# Side-chain swaps in a nanobody against 6-phosphogluconate dehydrogenase

The target is the NAD(+)-dependent, decarboxylating 6-phosphogluconate dehydrogenase (gndA) of Haloferax volcanii.

Target sequence: MQLGVIGLGRMGRIVVDRVLDAGHEVVAFDLSAEAVAAAADAGAEPADSVADLVDRLGDDKRIWLMVPAGDAVDATLDDLDPHLDGDDVVVDGGNSHFEESVRRAEACSAAYLDCGTSGGPAGAELGFSLMVGGPQWAYDELTPVFDAVATGPDGHGHMGDSGSGHYVKMVHNGVEYALMQAYGEGFELLAEGRYDLDLESVAKTWNNGAVIRSWLLELCEEAFREEGSDLGDVDDHVAGGSTGTWTVQEALEQEVPVPLIYQSLAERFGSRADDRFSRRLANRLRYGFGRHEVARKDD

Starting nanobody (VHH), numbered sequentially: QVQLVETGGGLVQPGGSLRLSCTASGFTFSKYAMNWVRQAPGKGLEWLSLISWSGGSTYYADSVKGRFTISRDNAKNTLYLQMNSLQPDDTAVYFCARTTYKENPEQGYSRYSFDYWGQGTQVTVSS

The two are predicted to dock like this:
């Protein structure tokens, strides 16, 4: 089939390359002329604008968006919408908040699929896990494309109504935060505990038959192999947190307890602070309550 | 070396019009999306408009939509901003900026940023 792809960053190029490798045709556009030229070298038909991309697609347009979340998605849809009708399909493969995806689905002249994409840059070789929300018929029409982009036929699924794809992806990332924290705490105990352990060997052993095996654990093994069991000079500042924050906000809204996800997010926030007001107050309260000597800054 | 030079600023009465130009040198202008950004006195930077490398796609902030028009002439390596219906709160230094491409570090998704800026041209809207 013929697919338009808008947004040719690393993830968008993976989509292009995998769809081309499956024998489909791609019309590609990006704000970077170099990104367009690289996609063309790989076999895509280059377009010089959104309007040009649409003109090169036939009737019943199928368009995959891999643009930054936020205003870029809305701007791209505004460009597309005069050329779209109800027989066309737009896939948002970005990492938008699910409520924005619902709004866009309601406003879009085409059928709108929100596609949560998991696997990162490794998706080039392995394919992605795709969590798709929106109209069933549009999902079914795009199955040949999802087969190409996903790990395999089981690597994609229709989650439910509009927004459900980005919603499930959001929750997946919340779970990921909790798992990363749990592995981190376990290995820290092993590293600082009573035995002198080779943590690469521990991670390898766990990942070959233990019930906690995972891709994340494979990455732990790689990290210890490359950095050593002490993690070398790897910093303890943990960035990010947007999708984990969204997960906790949604859990509060729905009154569903997610204490492990919540605690893992708090640990990320704590990793970014050196001088905690709460600890300074607690330290001062020891003097006020028990007359302990208080450590003072700069003295 | 990359240079962006804005011209066409000046004093204009409310309701008036100005056309800004940005001349580019030191790089292949026709390969880059370009932006207009402004900074009002004592304020932060405000993004106004973007145009794709070919000129075929244009985007506007809500604050200027319908009043400002971005365009480019790739043969002359020049970016333009036509500003109509100017108001006193449009008073600012106006910059052109070149779009650059950066990976989103968390998910590998693209994001756009600005790597080179002009020196700016002053626009003053005063009755």
């Amino acid at each position: 089939m013929q697919l338009g792809v808008i947004g040719l960053g690393r993830m968008g190029r993976i989509v292009v390359d995998r769809v081309l490798d499956a024998g489909h045709e791609v019309v590609a556009f990006d704000l970077s002329a170099e990104a367009v030229a690289a996609a063309a070298d790989a076999g895509a038909e280059p377009a010089d604008s959104v309007a040009d991309l649409v003109d090169r697609l036939g009737d019943d347009k199928r368009i995959w968006l891999m643009v930054p979340a936020g205003d870029a998605v809305d701007a791209t849809l505004d460009d597309l919408d005069p050329h779209l009708d109800g027989d066309d399909v737009v896939v948002d493969g970005g990492n938008s908040h699910f409520e924005e995806s619902v709004r866009r689905a309601e406003a879009c002249s085409a059928a709108y699929l929100d596609c949560g994409t998991s696997g990162g840059p490794a998706g080039a070789e392995l394919g992605f896990s795709l969590m798709v929300g929106g109209p069933q018929w549009a999902y079914d029409e795009l199955t040949p494309v999802f087969d190409a982009v996903a790990t395999g036929p089981d690597g994609h699924g229709h989650m439910g109504d509009s927004g459900s794809g980005h919603y499930v992806k959001m929750v997946h990332n919340g779970v990921e935060y909790a798992l990363m924290q749990a592995y981190g705490e376990g290995f820290e105990l092993l590293a600082e505990g009573r035995y002198d352990l080779d943590l690469e060997s521990v991670a390898k052993t766990w990942n070959n038959g233990a019930v906690i095996r995972s891709w994340l654990l494979e990455l732990c093994e790689e990290a210890f192999r490359e950095e050593g069991s002490d993690l070398g000079d790897v910093d303890d500042h943990v960035a990010g947190g947007s999708t984990g924050t969204w997960t906790v906000q949604e859990a509060l809204e729905q009154e569903v307890p997610v204490p492990l996800i919540y605690q893992s997010l708090a640990e990320r926030f704590g990793s970014r602070a050196d001088d905690r007001f709460s600890r300074r107050l607690a330290n001062r309260l020891r003097y006020g309550f028990g007359r302990h000597e208080v450590a003072r800054k700069d003295d | 070396q990359v240079q962006l030079v804005e011209t066409g600023g000046g004093l204009v009465q409310p309701g008036g019009s100005l056309r800004l130009s940005c001349t580019a040198s030191g790089f292949t202008f026709s390969k880059y999306a370009m932006n207009w950004v402004r900074q009002a006195p004592g304020k932060g930077l405000e993004w106004l408009s973007l145009i794709s490398w070919s000129g075929g796609s244009t985007y506007y902030a809500d604050s200027v939509k319908g009043r400002f028009t971005i365009s480019r002439d790739n043969a002359k390596n020049t970016l333009y901003l036509q500003m109509n219906s100017l108001q006193p709160d449009d008073t600012a230094v106006y910059f052109c900026a070149r779009t650059t491409y950066k990976e989103n570090p968390e998910q590998g998704y693209s994001r756009y940023s600005f790597d080179y800026w002009g020196q700016g041209t002053q626009v003053t809207v005063s009755s």

The structures and binding outcomes described here all come from prediction, and none has been measured.

## 1. Q107S and Y109T

Swapping Q107S and Y109T into CDR3 leaves predicted affinity about the same. The binder's Tyr109 lies against target Met11, Met66, Gly94 and Asn95 and hydrogen-bonds to the Gly93 backbone, whereas threonine keeps only Met11. Position 107 makes light contact as either residue, and binder Tyr101 picks up target Ser32. The contacts do not explain why losing the ring costs so little. The starting design remains the template, the running best on which the next candidate is built.

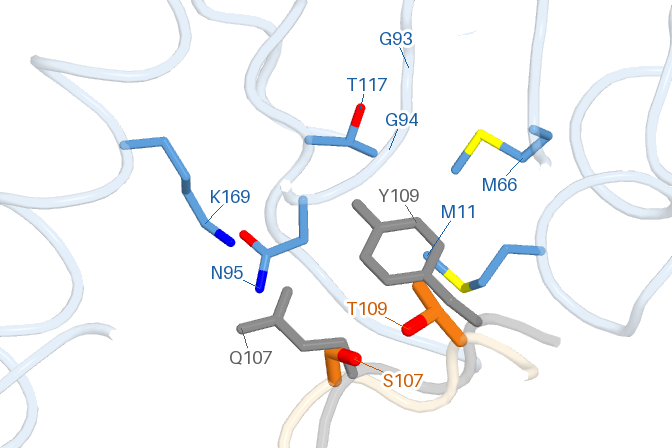
Y109T and Q107S, with old side chains in gray, new ones in orange and target residues, including Met11, Met66, Gly93 and Asn95, in blue. Dashes in these pictures mark polar contacts in a single prediction; some don't hold up in repeat predictions, and the text doesn't count them.

## 2. A33M and Y109F

With A33M and Y109F, predicted affinity decreases sharply. In the template, binder Ala33 in CDR1 sits against target Leu31, and binder Tyr109 hydrogen-bonds to target Gly93. The candidate cannot be placed reliably on the target, so its contacts are unknown. Methionine may crowd Leu31, and phenylalanine lacks the tyrosine hydroxyl, but the two effects cannot be separated. The template stays.

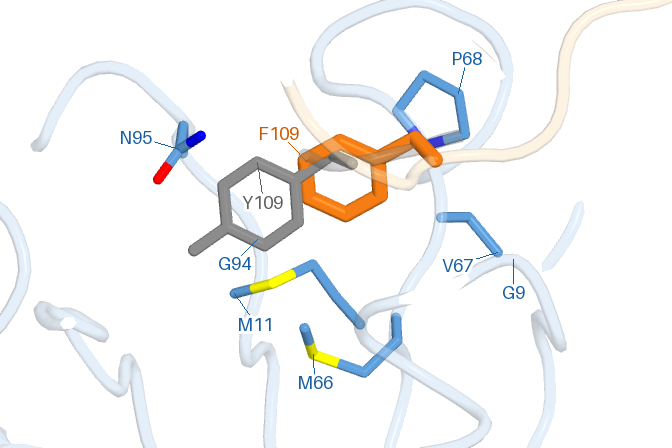
Y109F among target residues including Met11, Met66, Gly94 and Asn95.

## 3. Q107T and R111T

Q107T and R111T together bring a large increase in predicted affinity. Binder Gln107 grazes target Met11, Asn95, Gly120, Lys169 and Asn173, while the shorter threonine grazes Met11, Gly120 and Pro121. At binder position 111, firm contact with target Pro68 becomes marginal, and binder Glu106 loses its hydrogen bond to the backbone of target Gly241. These thinner contacts do not account for the gain, and neither swap can be credited alone. This candidate becomes the template.

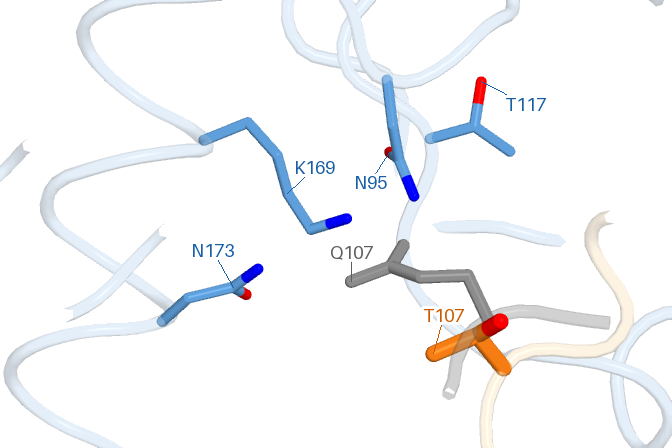
Q107T with target Asn95, Thr117, Lys169 and Asn173.

## 4. L50F

The single swap L50F decreases predicted affinity greatly. Binder Leu50 in CDR2 is one of several side chains gathered around target Leu31, and with phenylalanine there the model finds no dependable binding arrangement. A likely reading is that a broad, rigid ring does not fit the space leucine occupies. The template keeps Leu50.

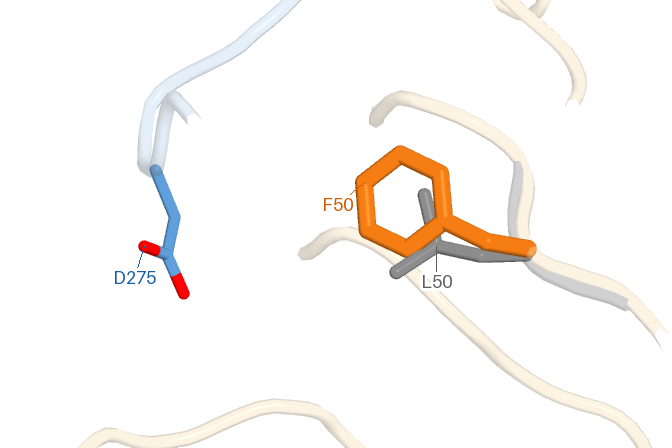
L50F, with the old binder overlaid on the new pose and target Asp275 drawn.

## 5. L50R, S110T and S113T

Predicted affinity holds steady with L50R, S110T and S113T. Binder Arg50 still rests on target Leu31, perhaps because its slender, flexible stem can stand in for leucine where a ring cannot. Binder Thr110 only brushes target Gly9 and Pro68, and position 113 stays off the interface.

Elsewhere, binder Lys65 gains a salt bridge to target Asp78, and binder Tyr109 gains a hydrogen bond to the backbone of target Thr117. Binder Tyr59 trades its hold on target Asp79 for contact with Leu31. These shifts may offset one another, and the swaps are not kept.

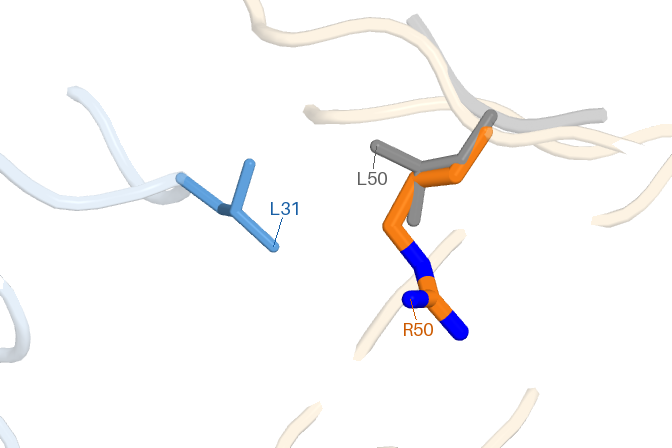
L50R beside target Leu31.

## 6. E106F, T107E and Y116S

Combining E106F, T107E and Y116S causes a steep decrease in predicted affinity. Binder Glu107 leaves the light contacts of threonine for a hydrogen bond to target Tyr177 and a salt bridge to Arg268. Neither Phe106 nor Ser116 of the binder has a steady partner. Binder Tyr101 loses its hydrogen bond and packing with target Asp30, and binder Tyr109 loses target Met11, although Lys65, Tyr101 and Glu103 gain other contacts. The new charge may draw CDR3 out of a better position. The template is unchanged.

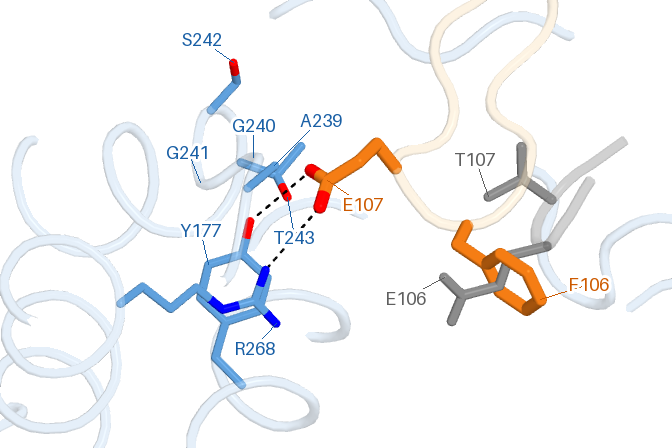
T107E and E106F, with the old binder overlaid on the new pose, near target residues including Tyr177, Gly241 and Arg268.

## 7. S110V

S110V alone increases predicted affinity. Binder Ser110 only skims target Pro68, whereas valine settles against it. The proline ring offers a nonpolar surface, which plausibly suits two methyl groups better than a small hydroxyl. Val110 joins the template.

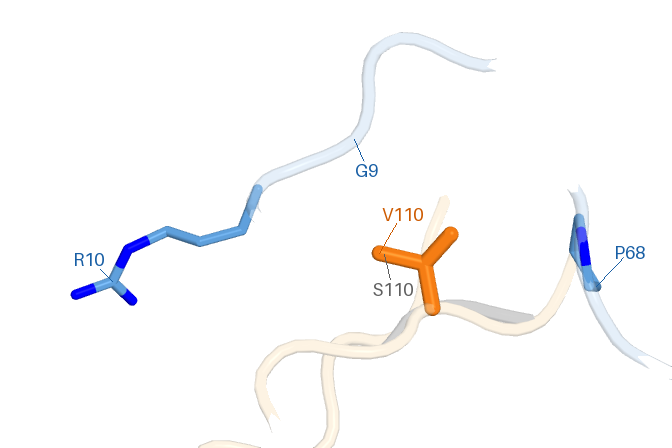
S110V with target Gly9, Arg10 and Pro68.

## 8. W53L, Y101L, V110N and Y112M

For W53L, Y101L, V110N and Y112M, the decrease in predicted affinity is large. In the template, binder Trp53 covers target Leu31, Ser32, Ala33 and Asp48 and hydrogen-bonds to the Asp30 backbone. Binder Tyr101 engages target Asp30 and Ser32, while Val110 and Tyr112 share target Pro68, with the tyrosine also reaching Leu31 and Ala72. No trustworthy complex emerges for the candidate. Removing three aromatic side chains and a valine probably strips away too much packing, though no one swap can be blamed. All are dropped.

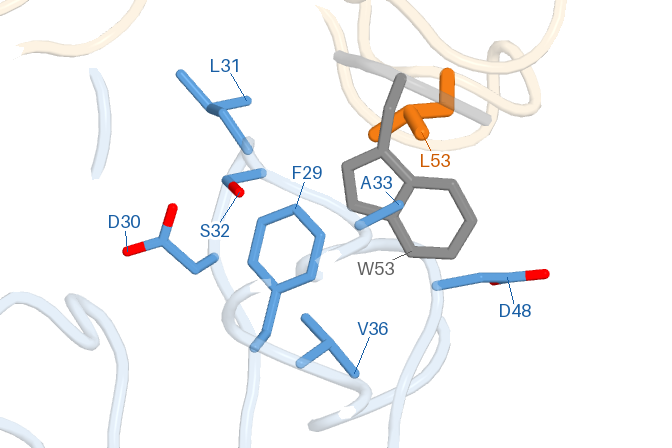
W53L with target Phe29 through Ala33, Val36 and Asp48.

## 9. E106F, V110S and Y116S

Predicted affinity decreases with E106F, V110S and Y116S, so the template stays. Returning binder position 110 to serine loosens the contact with target Pro68, which could be explanation enough given candidate 7. Binder Phe106 skims target Gly120 and Pro121 as glutamate does, position 116 remains clear of the target, and binder Tyr101 loses its packing against target Asp30.

This sequence differs from candidate 6 only in having Thr107 instead of glutamate. It falls less far against a stronger template, which points to Glu107 as a liability.

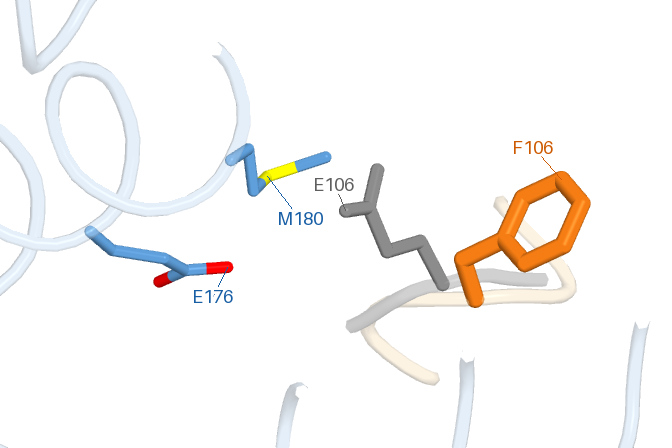
E106F with target Glu176 and Met180.

## 10. S30R and Y116V

S30R and Y116V make no appreciable difference to predicted affinity. Binder position 30 is at the edge of target Ala33 as either serine or arginine, and position 116 has no lasting contact. Binder Ser57 loses a hydrogen bond to target Asp79 without evident net cost. Both swapped positions appear peripheral, and the template is retained.

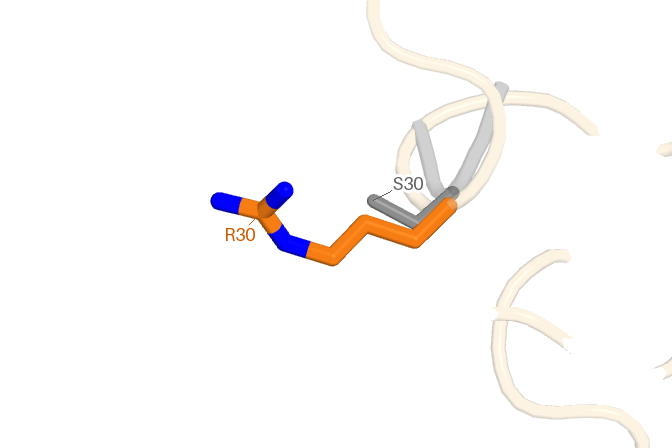
S30R, with no target residue close enough to draw.

## 11. T99L, K102T, T111K, S113T and Y116V

A slight increase in predicted affinity follows T99L, K102T, T111K, S113T and Y116V. Binder Thr99 has no steady partner, but the longer leucine reaches target Leu31 and extends the nonpolar cluster around it. Binder position 111 still only grazes target Pro68, and positions 102, 113 and 116 remain out of steady contact. Leu99 is the most plausible contributor, although it is not tested alone. All five swaps enter the template.

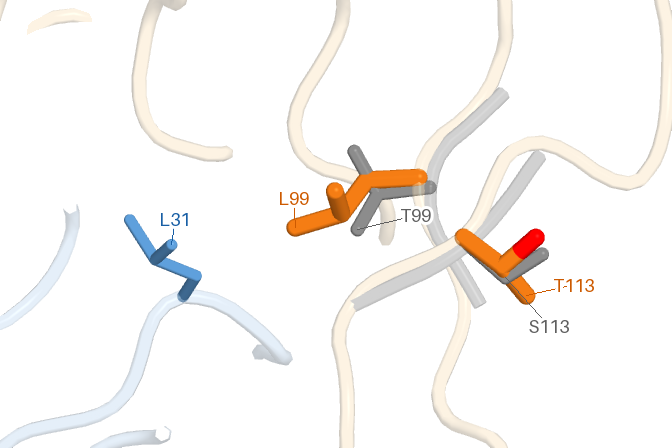
T99L and S113T, with target Leu31.

## 12. S30H, W53V, E106F and V110M

S30H, W53V, E106F and V110M decrease predicted affinity severely, and none is kept. The modelled complex is too uncertain to supply new contacts. Binder Ser30 and Glu106 have only faint contacts to lose, whereas Trp53 spans the target's Asp30 to Ala33 stretch and Val110 meets its Pro68. Valine can replace neither the area nor the side-chain hydrogen bond of tryptophan. Losing Trp53 is therefore a leading suspect, as in candidate 8, but again other swaps accompany it.

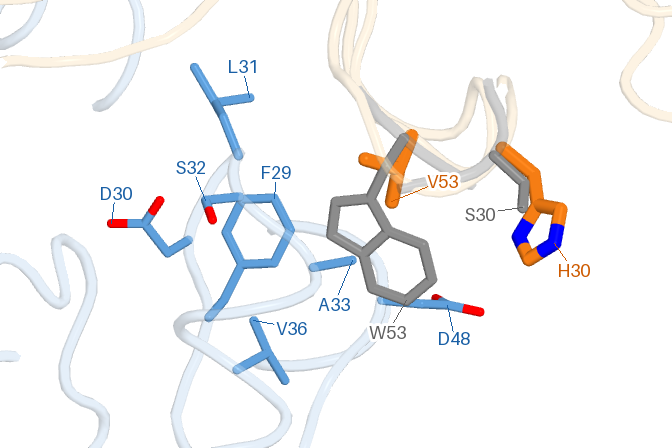
W53V and S30H with target Phe29 through Ala33, Val36 and Asp48.

## 13. T102K, E106D and K111T

After T102K, E106D and K111T, predicted affinity is essentially unchanged. Binder position 102 stays off the target, Asp106 brushes target Gly120 and Pro121 as glutamate does, and position 111 still skims target Pro68. Binder Tyr101 gains target Ser32 while binder Tyr109 loses target Met66. Two of these swaps undo parts of candidate 11, suggesting that its small gain arises elsewhere. The template stands.

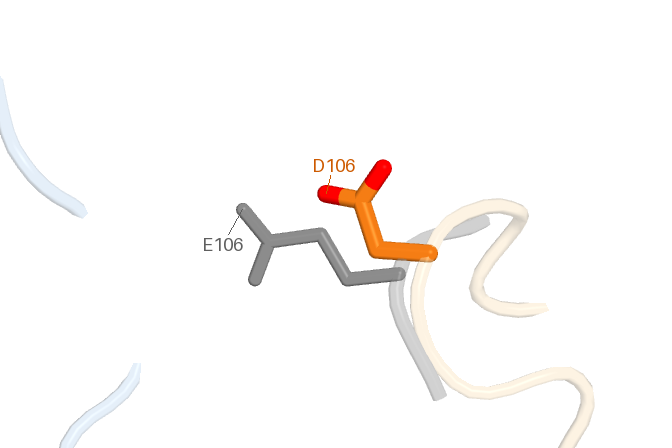
E106D, with no target residue near enough to show.

## 14. A33S, Y101F, T102K, V110R and K111T

Predicted affinity increases slightly with A33S, Y101F, T102K, V110R and K111T. Binder Ser33 keeps alanine's contact with target Leu31 and adds a hydrogen bond to its backbone. Binder Phe101 gives up tyrosine's hydrogen bond to target Asp30 and lies against Leu31 and Ser32. Binder Arg110 leaves target Pro68 to rest on Gly9 and form a salt bridge with Asp30, so that carboxylate seems to exchange a neutral partner for a charged one.

Binder Trp53 also gains target Phe29 and Val36, while contacts at positions 102 and 111 are unchanged. The gain belongs to the set as a whole, which becomes the template.

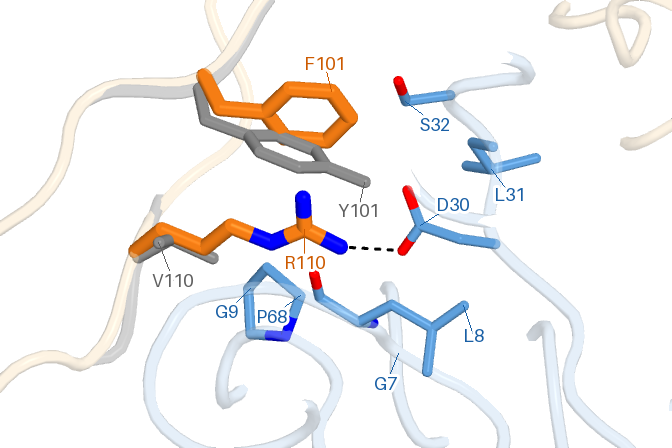
Y101F and V110R among target residues including Gly9, Asp30, Leu31, Ser32 and Pro68.

## 15. L50Y, L99T and G108L

L50Y, L99T and G108L produce a large decrease in predicted affinity. In the template, binder Leu50 and Leu99 both press on target Leu31, and Gly108 lies lightly against target Arg10, Met11 and Pro121. The candidate has no reliable placement. A ring at position 50 echoes candidate 4, Thr99 probably gives up its Leu31 contact, and leucine may crowd or stiffen the loop at position 108. Any of these could contribute, and the template stays.

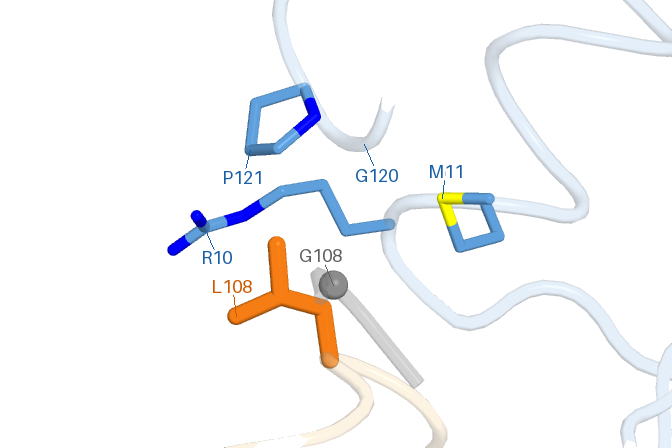
G108L with target Arg10, Met11, Gly120 and Pro121.

## The resulting design

Candidate 14 is the best overall, with a confidently modelled interface and predicted affinity far above that of the start. Its net swaps are A33S, T99L, Y101F, Q107T, S110R, R111T, S113T and Y116V.

Final sequence: QVQLVETGGGLVQPGGSLRLSCTASGFTFSKYSMNWVRQAPGKGLEWLSLISWSGGSTYYADSVKGRFTISRDNAKNTLYLQMNSLQPDDTAVYFCARLTFKENPETGYRTYTFDVWGQGTQVTVSS

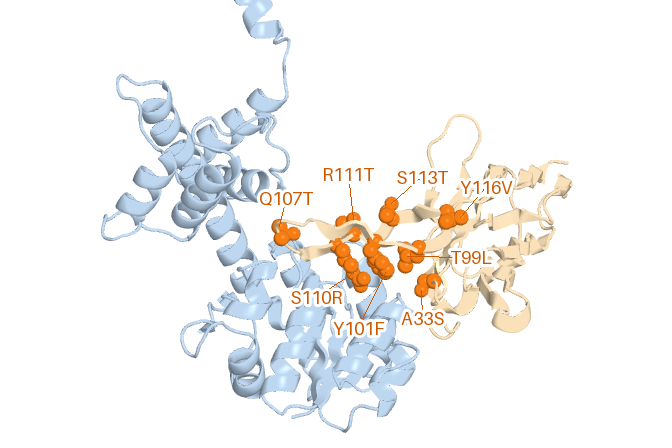
The whole final complex, with the target in pale blue, the binder in pale orange and side chains that differ from the start as orange spheres.

## What this target wants from a binder

The predictions favor a close, largely nonpolar enclosure of target Leu31. On the binder, that means a small residue at 33, leucine at 50 and 99, tryptophan at 53 and aromatic rings at 101 and 112. Position 110 does well with valine against target Pro68 or, alongside Phe101, with arginine paired to target Asp30. Threonines at 107 and 111 are favored as a pair, for reasons the contacts do not reveal.

Several unswapped binder residues complete the modelled interface. Lys31, Ser54 and Ser57 hydrogen-bond to the target backbone, Ser57 and Tyr59 bond to target Asp79, and Glu103 pairs with target Arg10. Binder Tyr109 makes broad contact around target Met11 and Gly94, though one candidate tolerates threonine there.

The predictions argue against a ring at binder position 50 and against glutamate at 107, despite its salt bridge. Bulk at 33 or 108 and a smaller residue at 53 also look risky, although that evidence comes only from combined swaps.